Engineer: The target is a bacterial DUF2200 family protein: MDNTRVYRMTFASVYPHYMAKAEKKGRTKTEVDEIIFWLTGYDAEALQEHINKKTDFEQFFTQAPQINPNVEDIEDPLMQRVRYLDKLIDELAKGKSTKKILRR

The starting nanobody, numbered sequentially rather than by an antibody scheme, is: QVQLVETGGGLVQAGGSLRLSCAASGRTFENYAIAWFRQAPGTEREFVALIIFNIIPEYADSVKGRFVISRDNDKNMAYLQMNSLKSEDTAIYYCGAIRLNNVGDIVTPGQVAYWGQGTQVTVSS

A model of the two together, with the target as the first chain:
């Protein structure tokens, strides 16, 4: 089975890096969290709980109330969801408006 | 299939800085973690830095605090900013692409799916 580091990464280990990247470019915690809420359906309390419990990405996405966009026929959905979160934060850091990022 | 080309090497005085670039050709650059390795004459390739996605860097102890790895998936580019260079940083620097599902806890050359040809960095006193 896969021994890869990516599958064992925790949301808590990644979240501070997303925050630092966003803040370096003048974006806010609220904007970072809004992307995560949109992507997963979590609210602030649930997000903090996953941080405190050091939830790995597999459980983080599996337990999510929803996943945006709803793409269900991906061969490696865990890897694709982690990559997509990373992409959305990168768009935020590059100055894209949250309205465009949230594909509403 | 990914092809990688390193640029930005050269001669620099100790204490100086260089920025290496790794240009990728291929449609799925974002499916790979990017690592830098280096090789001095008479040595094996050694790990320098890794970036998973756009945000999770890891560094060899010998370069922590001096080197910064980054990437821009929209441009199919990865970068290594090298500051406070020392003579022991003299080496050929290689960019390597590692499939995201093959990144181990310890990064080794055997994990690399595609290598660049390398770029020489020479640090003089």

Analyst: All structures and binding effects here are model predictions, so experiments might show something different.

Engineer: Binder Leu50 grazes target Arg5, Ile55 rests on target Val14 and Tyr18, and Leu100 meets target Thr4 and Met79. Is L50P+I55V+L100D bad news for binding?

Analyst: Yes, predicted binding suffers badly, and no reliable pose emerges. Proline may distort the strand and aspartate suits methionine poorly, but neither is tested alone.

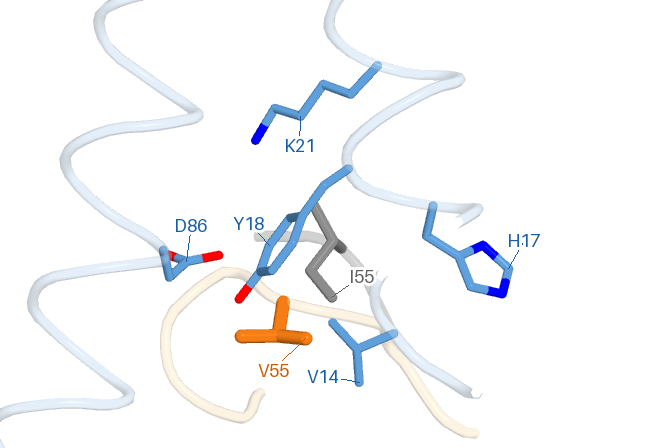
I55V is shown by target Val14 and Tyr18, with the old side chain gray, the new orange and target residues blue. These views use one predicted model apiece and draw its polar contacts as dashes; the text follows the consensus of the predictions, so the two can differ.

Engineer: Binder Asn54, in CDR2, hydrogen-bonds to target Asp86. Does N54S enhance binding?

Analyst: No, predicted binding is essentially unaltered. Serine keeps Asp86 and adds target Lys21, while binder Leu100 loses its bond to target Thr4, perhaps an even trade.

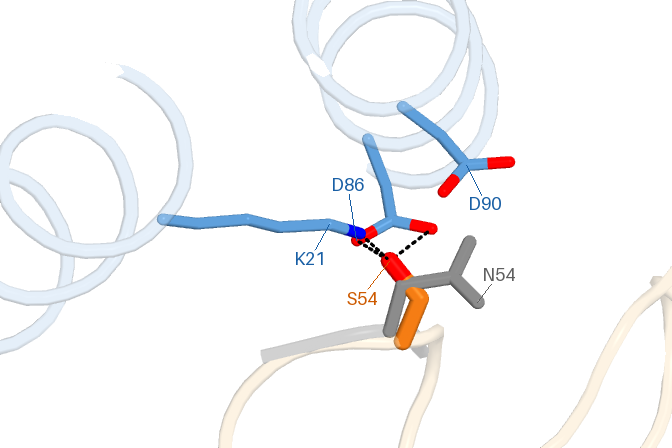
N54S is shown with target Lys21, Asp86 and Asp90.

Engineer: Binder Ile55 touches target Val14 and Tyr18, and Val103 makes backbone bonds with target Thr4 and Arg5. Is the target held less tightly after I55K+V103H?

Analyst: Yes, far less tightly in the prediction, with no dependable pose. Lysine near target Lys21 could be repelled, though the histidine may also matter.

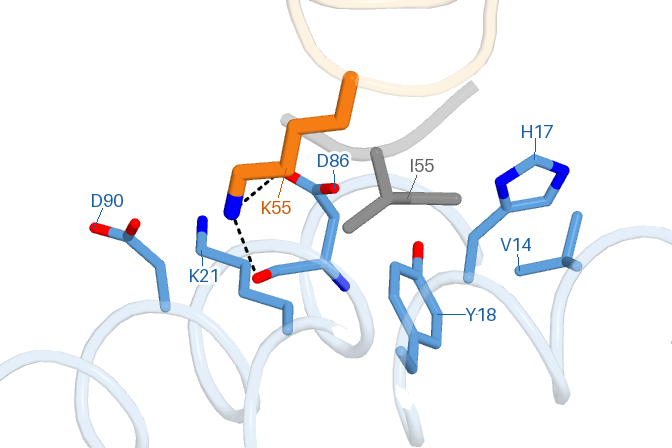
I55K is shown with target Val14, Tyr18 and Lys21.

Engineer: Binder Asn54 bonds to target Asp86, Ile55 covers target Val14 and Tyr18, and Asn101 brushes target Thr4 and Met79. Does N54T+I55G+N101D hurt?

Analyst: Yes, predicted binding drops sharply and the placement is uncertain. Glycine removes a packing side chain, which plausibly contributes.

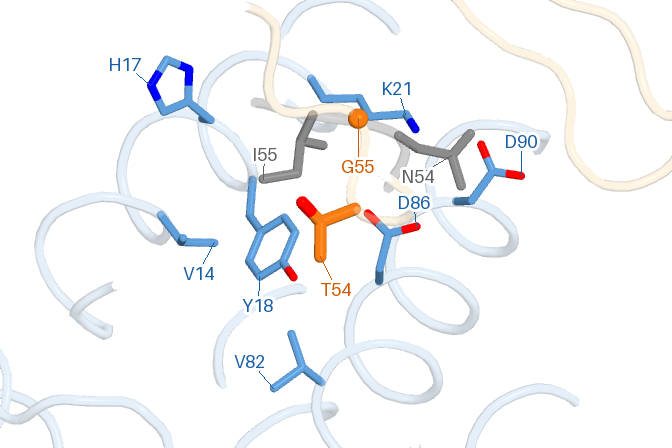
N54T+I55G is laid onto the earlier pose, near target Tyr18 and Asp86.

Engineer: Take those same contacts at binder Asn54 and Ile55, plus Glu58's salt bridge with target Arg5. Does N54S+I55T+E58D improve binding?

Analyst: Yes, predicted binding improves greatly, making this the current lead. Ser54 bonds to target Lys21 and Asp86, Thr55 lies against target Tyr18 and Lys21 while bonding to Asp86, and Asp58 keeps the bridge. Threonine offers both a methyl and a hydroxyl, which probably suits this partly polar patch. N54S alone is neutral, but the other substitutions are never separated.

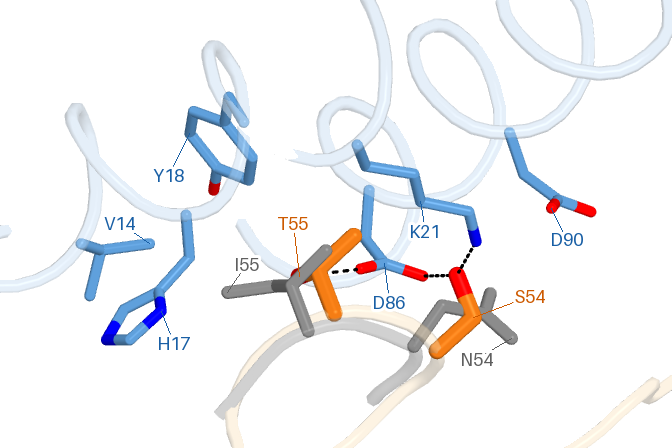
I55T+N54S is shown with target Tyr18, Lys21 and Asp86.

Engineer: Binder Gly104, in CDR3, has only a backbone bond to target Arg5. Does G104Y loosen the hold?

Analyst: No, the predicted hold is tighter, and this becomes the current lead. Tyrosine keeps the bond and leans on target Asn3 and Thr4, likely covering surface that glycine leaves bare.

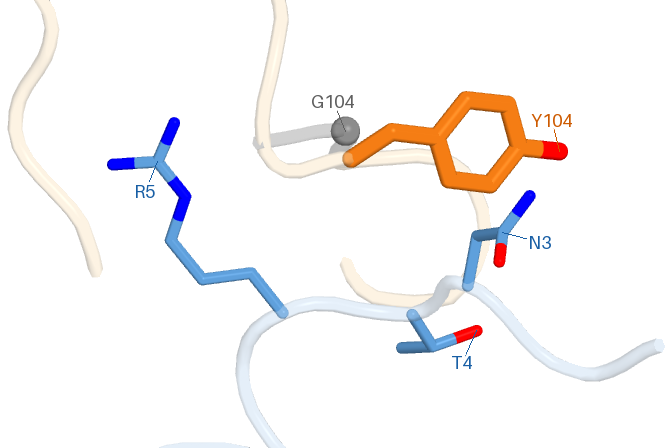
G104Y is shown with target Asn3, Thr4 and Arg5.

Engineer: Binder Asp58 pairs with target Arg5, which Ile106 just grazes. Is D58P+I106L bad news?

Analyst: Yes, predicted binding suffers heavily. Neither new residue keeps a stable contact, and CDR3 loses backbone bonds to target Thr4 and Arg5. The salt bridge may help position Arg5 for that loop.

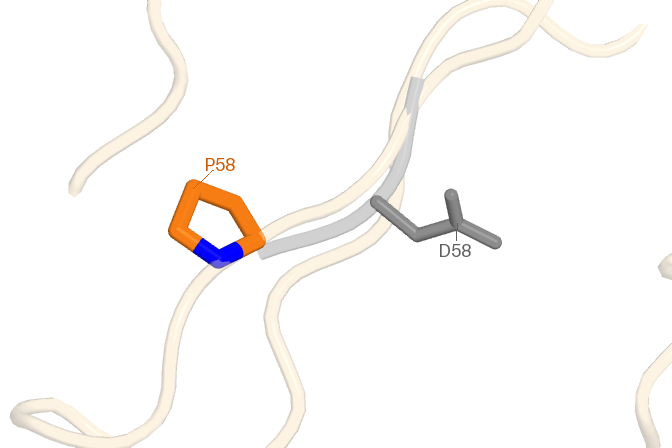
D58P is shown with the old binder laid onto the new pose and no target residue near enough to draw.

Engineer: Binder Asp105 has a backbone bond to target Arg5 and a salt bridge with target Arg8. Is binding enhanced by D105W?

Analyst: No, it is predicted to stay about level, so the current lead stands. Tryptophan keeps the bond and spreads over target Arg5, Arg8 and Met9, apparently offsetting the lost bridge.

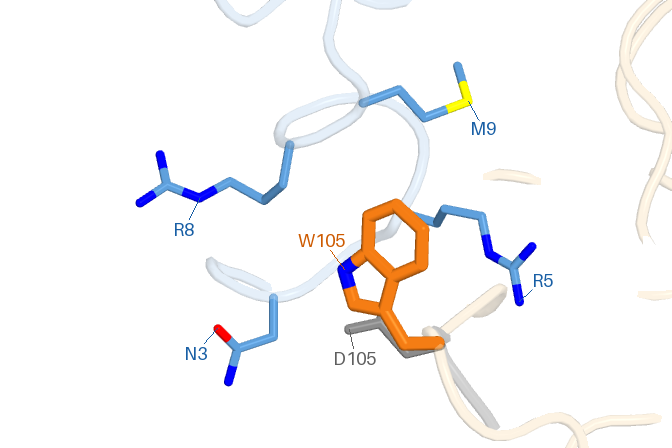
D105W is shown with target Arg5, Arg8 and Met9.

Engineer: Binder Asn101 bonds to target Thr4, Val103 to target Arg5, and Asp105 to Arg5 and Arg8. Is the grip weaker after N101H+V103E+D105F?

Analyst: Yes, the predicted grip is much weaker, and the pose shifts. His101 loses Thr4, Phe105 moves to target Tyr7, and Glu103 lands near target Asp56 and Glu58, where like charges repel. Disrupted backbone pairing is a plausible cause.

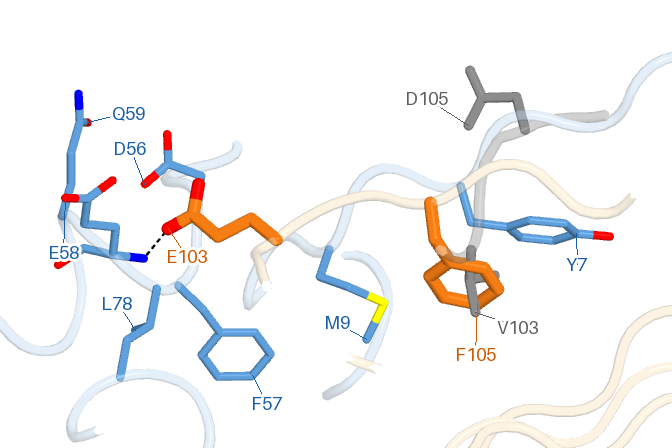
V103E+D105F is shown near target Tyr7, Asp56 and Glu58, with the old binder laid onto the new pose.

Engineer: Binder Ile56 sits against target Met9 and Val14, Asn101 bonds to target Thr4, and Asp105 holds target Arg5 and Arg8. Does I56V+N101A+D105G do harm?

Analyst: Yes, a great deal in the prediction. The backbone bonds survive, but Val56 no longer reaches Met9, and Gly105 drops the bridge with nothing in return. Trimming these side chains probably leaves too little contact.

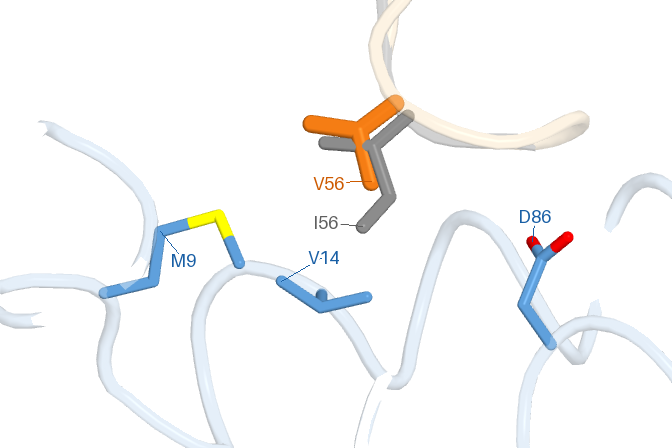
I56V is shown with target Met9, Val14 and Asp86.

Engineer: Binder Ser54 touches target Lys21, Asp86 and Asp90, Asp58 pairs with target Arg5, and Leu100 rests on target Met79. Does S54E+D58S+L100S strengthen binding?

Analyst: No, predicted binding is greatly diminished. Glu54 brings negative charge beside Asp86 and Asp90, and Ser58 swaps the bridge for a hydrogen bond. Both likely cost more than Ser100's new bond to target Arg83 returns.

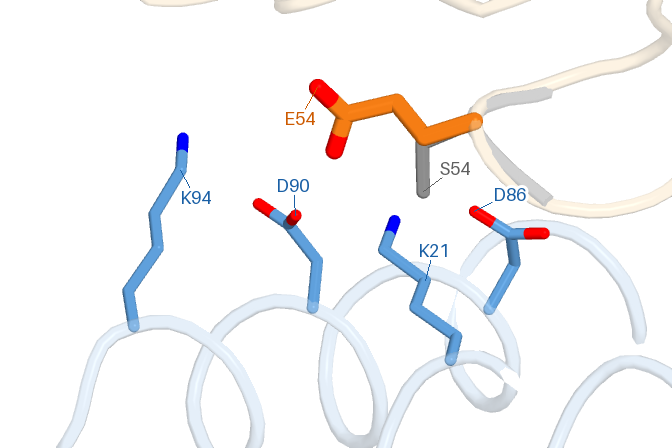
S54E is shown with target Lys21, Asp86 and Asp90.

Engineer: Binder Phe53 nestles among target Val6, Met79, Val82, Arg83 and Asp86, and Asp58 pairs with target Arg5. Is the target bound less tightly after F53L+D58E?

Analyst: Yes, the model has it bound far less tightly. Glu58 keeps the bridge, but Leu53 misses Val6 and Met79, and binder Ser54 and Thr55 lose some hydrogen bonds. Leucine seems too small for the site, though it is not tested alone.

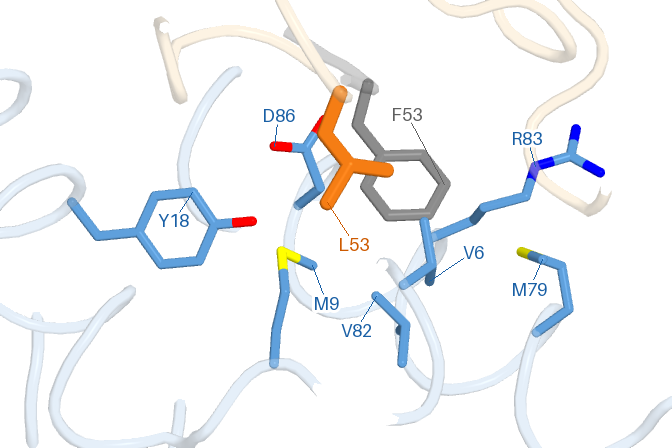
F53L is shown with target Val6, Met79, Val82 and Arg83.

Engineer: With binder Phe53 in that same site, is F53P bad news?

Analyst: Yes, predicted binding falls steeply, leaving no trustworthy pose. This substitution stands alone, suggesting the ring, or the backbone shape that proline alters, is crucial.

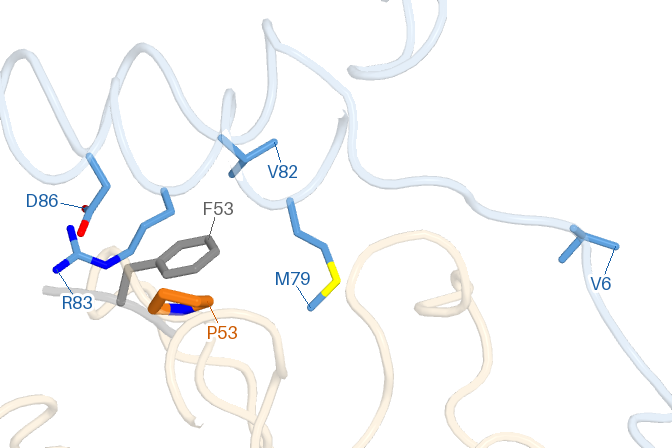
F53P is shown with target Val6, Met79, Val82 and Arg83.

Engineer: In the current lead, binder Asn31 in CDR1 only brushes target Arg83, and Asp105 holds target Arg5 and Arg8. Does N31D+D105F enhance binding?

Analyst: Yes, predicted binding is enhanced, and this becomes the current lead. Asp31 forms a salt bridge with Arg83, while Phe105 keeps the backbone bond and covers target Arg5, Arg8 and Met9. Tryptophan's neutral result at 105 hints that the new bridge matters, but this step cannot divide the credit.

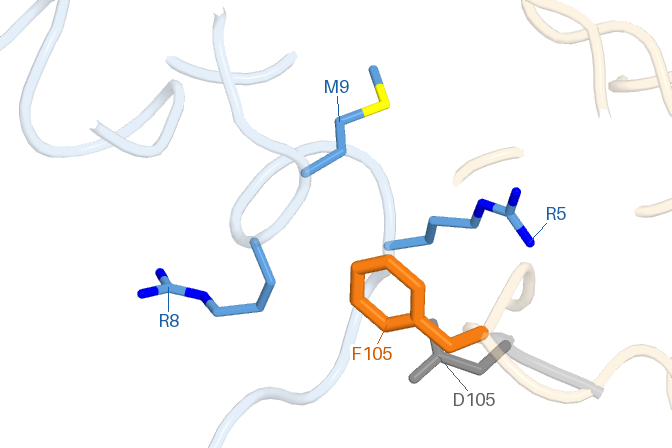
D105F is shown with target Arg5, Arg8 and Met9.

Engineer: Binder Phe53 fills its site by target Val6 and Met79, and Pro57 touches target His17. Does F53I+P57Y weaken the hold?

Analyst: Yes, the predicted hold is far weaker, with no credible pose. That fits a need for the ring at 53, although losing proline could also unsettle CDR2.

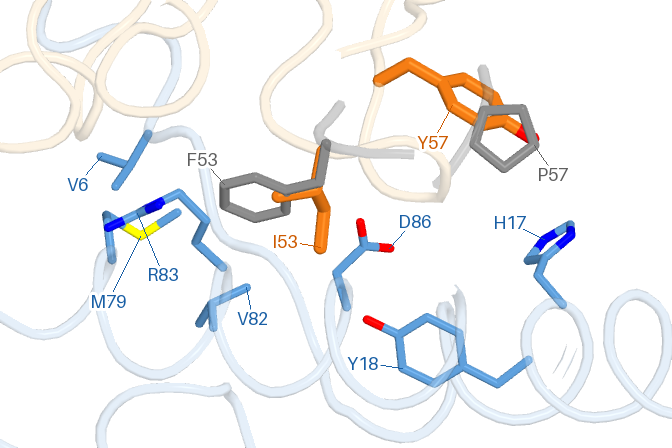
F53I+P57Y is shown with target Val6, His17 and Met79.

Engineer: Binder Ser54 bonds to target Lys21 and Asp86, Pro57 meets target His17, and Asn101 bonds to target Thr4. Does binding suffer with S54G+P57Q+N101L?

Analyst: Yes, severely in the prediction. Gly54 keeps only backbone bonds, Gln57 finds no lasting partner, and Leu101 loses Thr4. These losses probably add up.

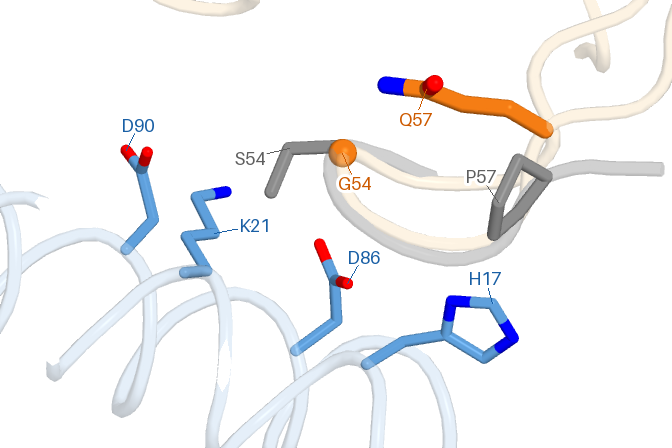
S54G+P57Q is shown with target His17, Lys21 and Asp86.

Engineer: Which design comes out best?

Analyst: The one carrying N31D+N54S+I55T+E58D+G104Y+D105F, which is predicted to bind far better than the start, with a confidently modelled interface: QVQLVETGGGLVQAGGSLRLSCAASGRTFEDYAIAWFRQAPGTEREFVALIIFSTIPDYADSVKGRFVISRDNDKNMAYLQMNSLKSEDTAIYYCGAIRLNNVYFIVTPGQVAYWGQGTQVTVSS

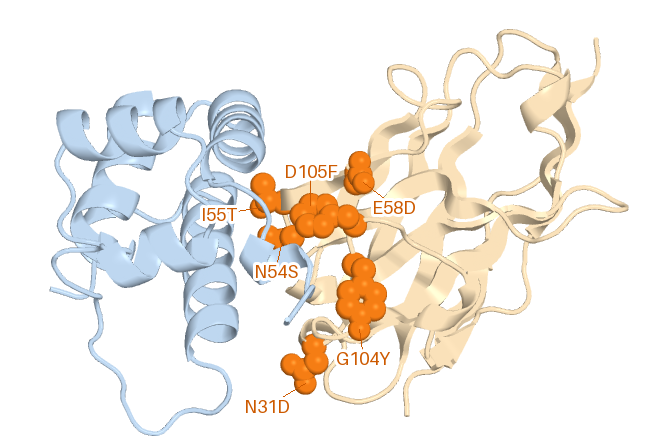
The final complex shows the target in pale blue, the binder in pale orange and the changed side chains as orange spheres.

Engineer: What does this target want from a binder?

Analyst: The predictions favor a CDR2 with phenylalanine at 53 against target Val6, Met79 and Val82, then small hydroxyl residues at 54 and 55 bonding to target Lys21 and Asp86. Binder Ile56 and Pro57 add packing on target Met9, Val14 and His17. Acids at binder 31, 58, 72 and 74 meet target Arg83, Arg5 and Lys94. In CDR3, the models favor intact backbone bonds to target Thr4 and Arg5, tyrosine at 104, and either an aromatic ring or aspartate at 105.

They disfavor losing the ring at binder 53. With less certainty, since those substitutions come in groups, they also disfavor an acid at 54, lysine at 55, losing the charge at 58, replacing Pro57 or Val103, and trimming side chains that pack against the target.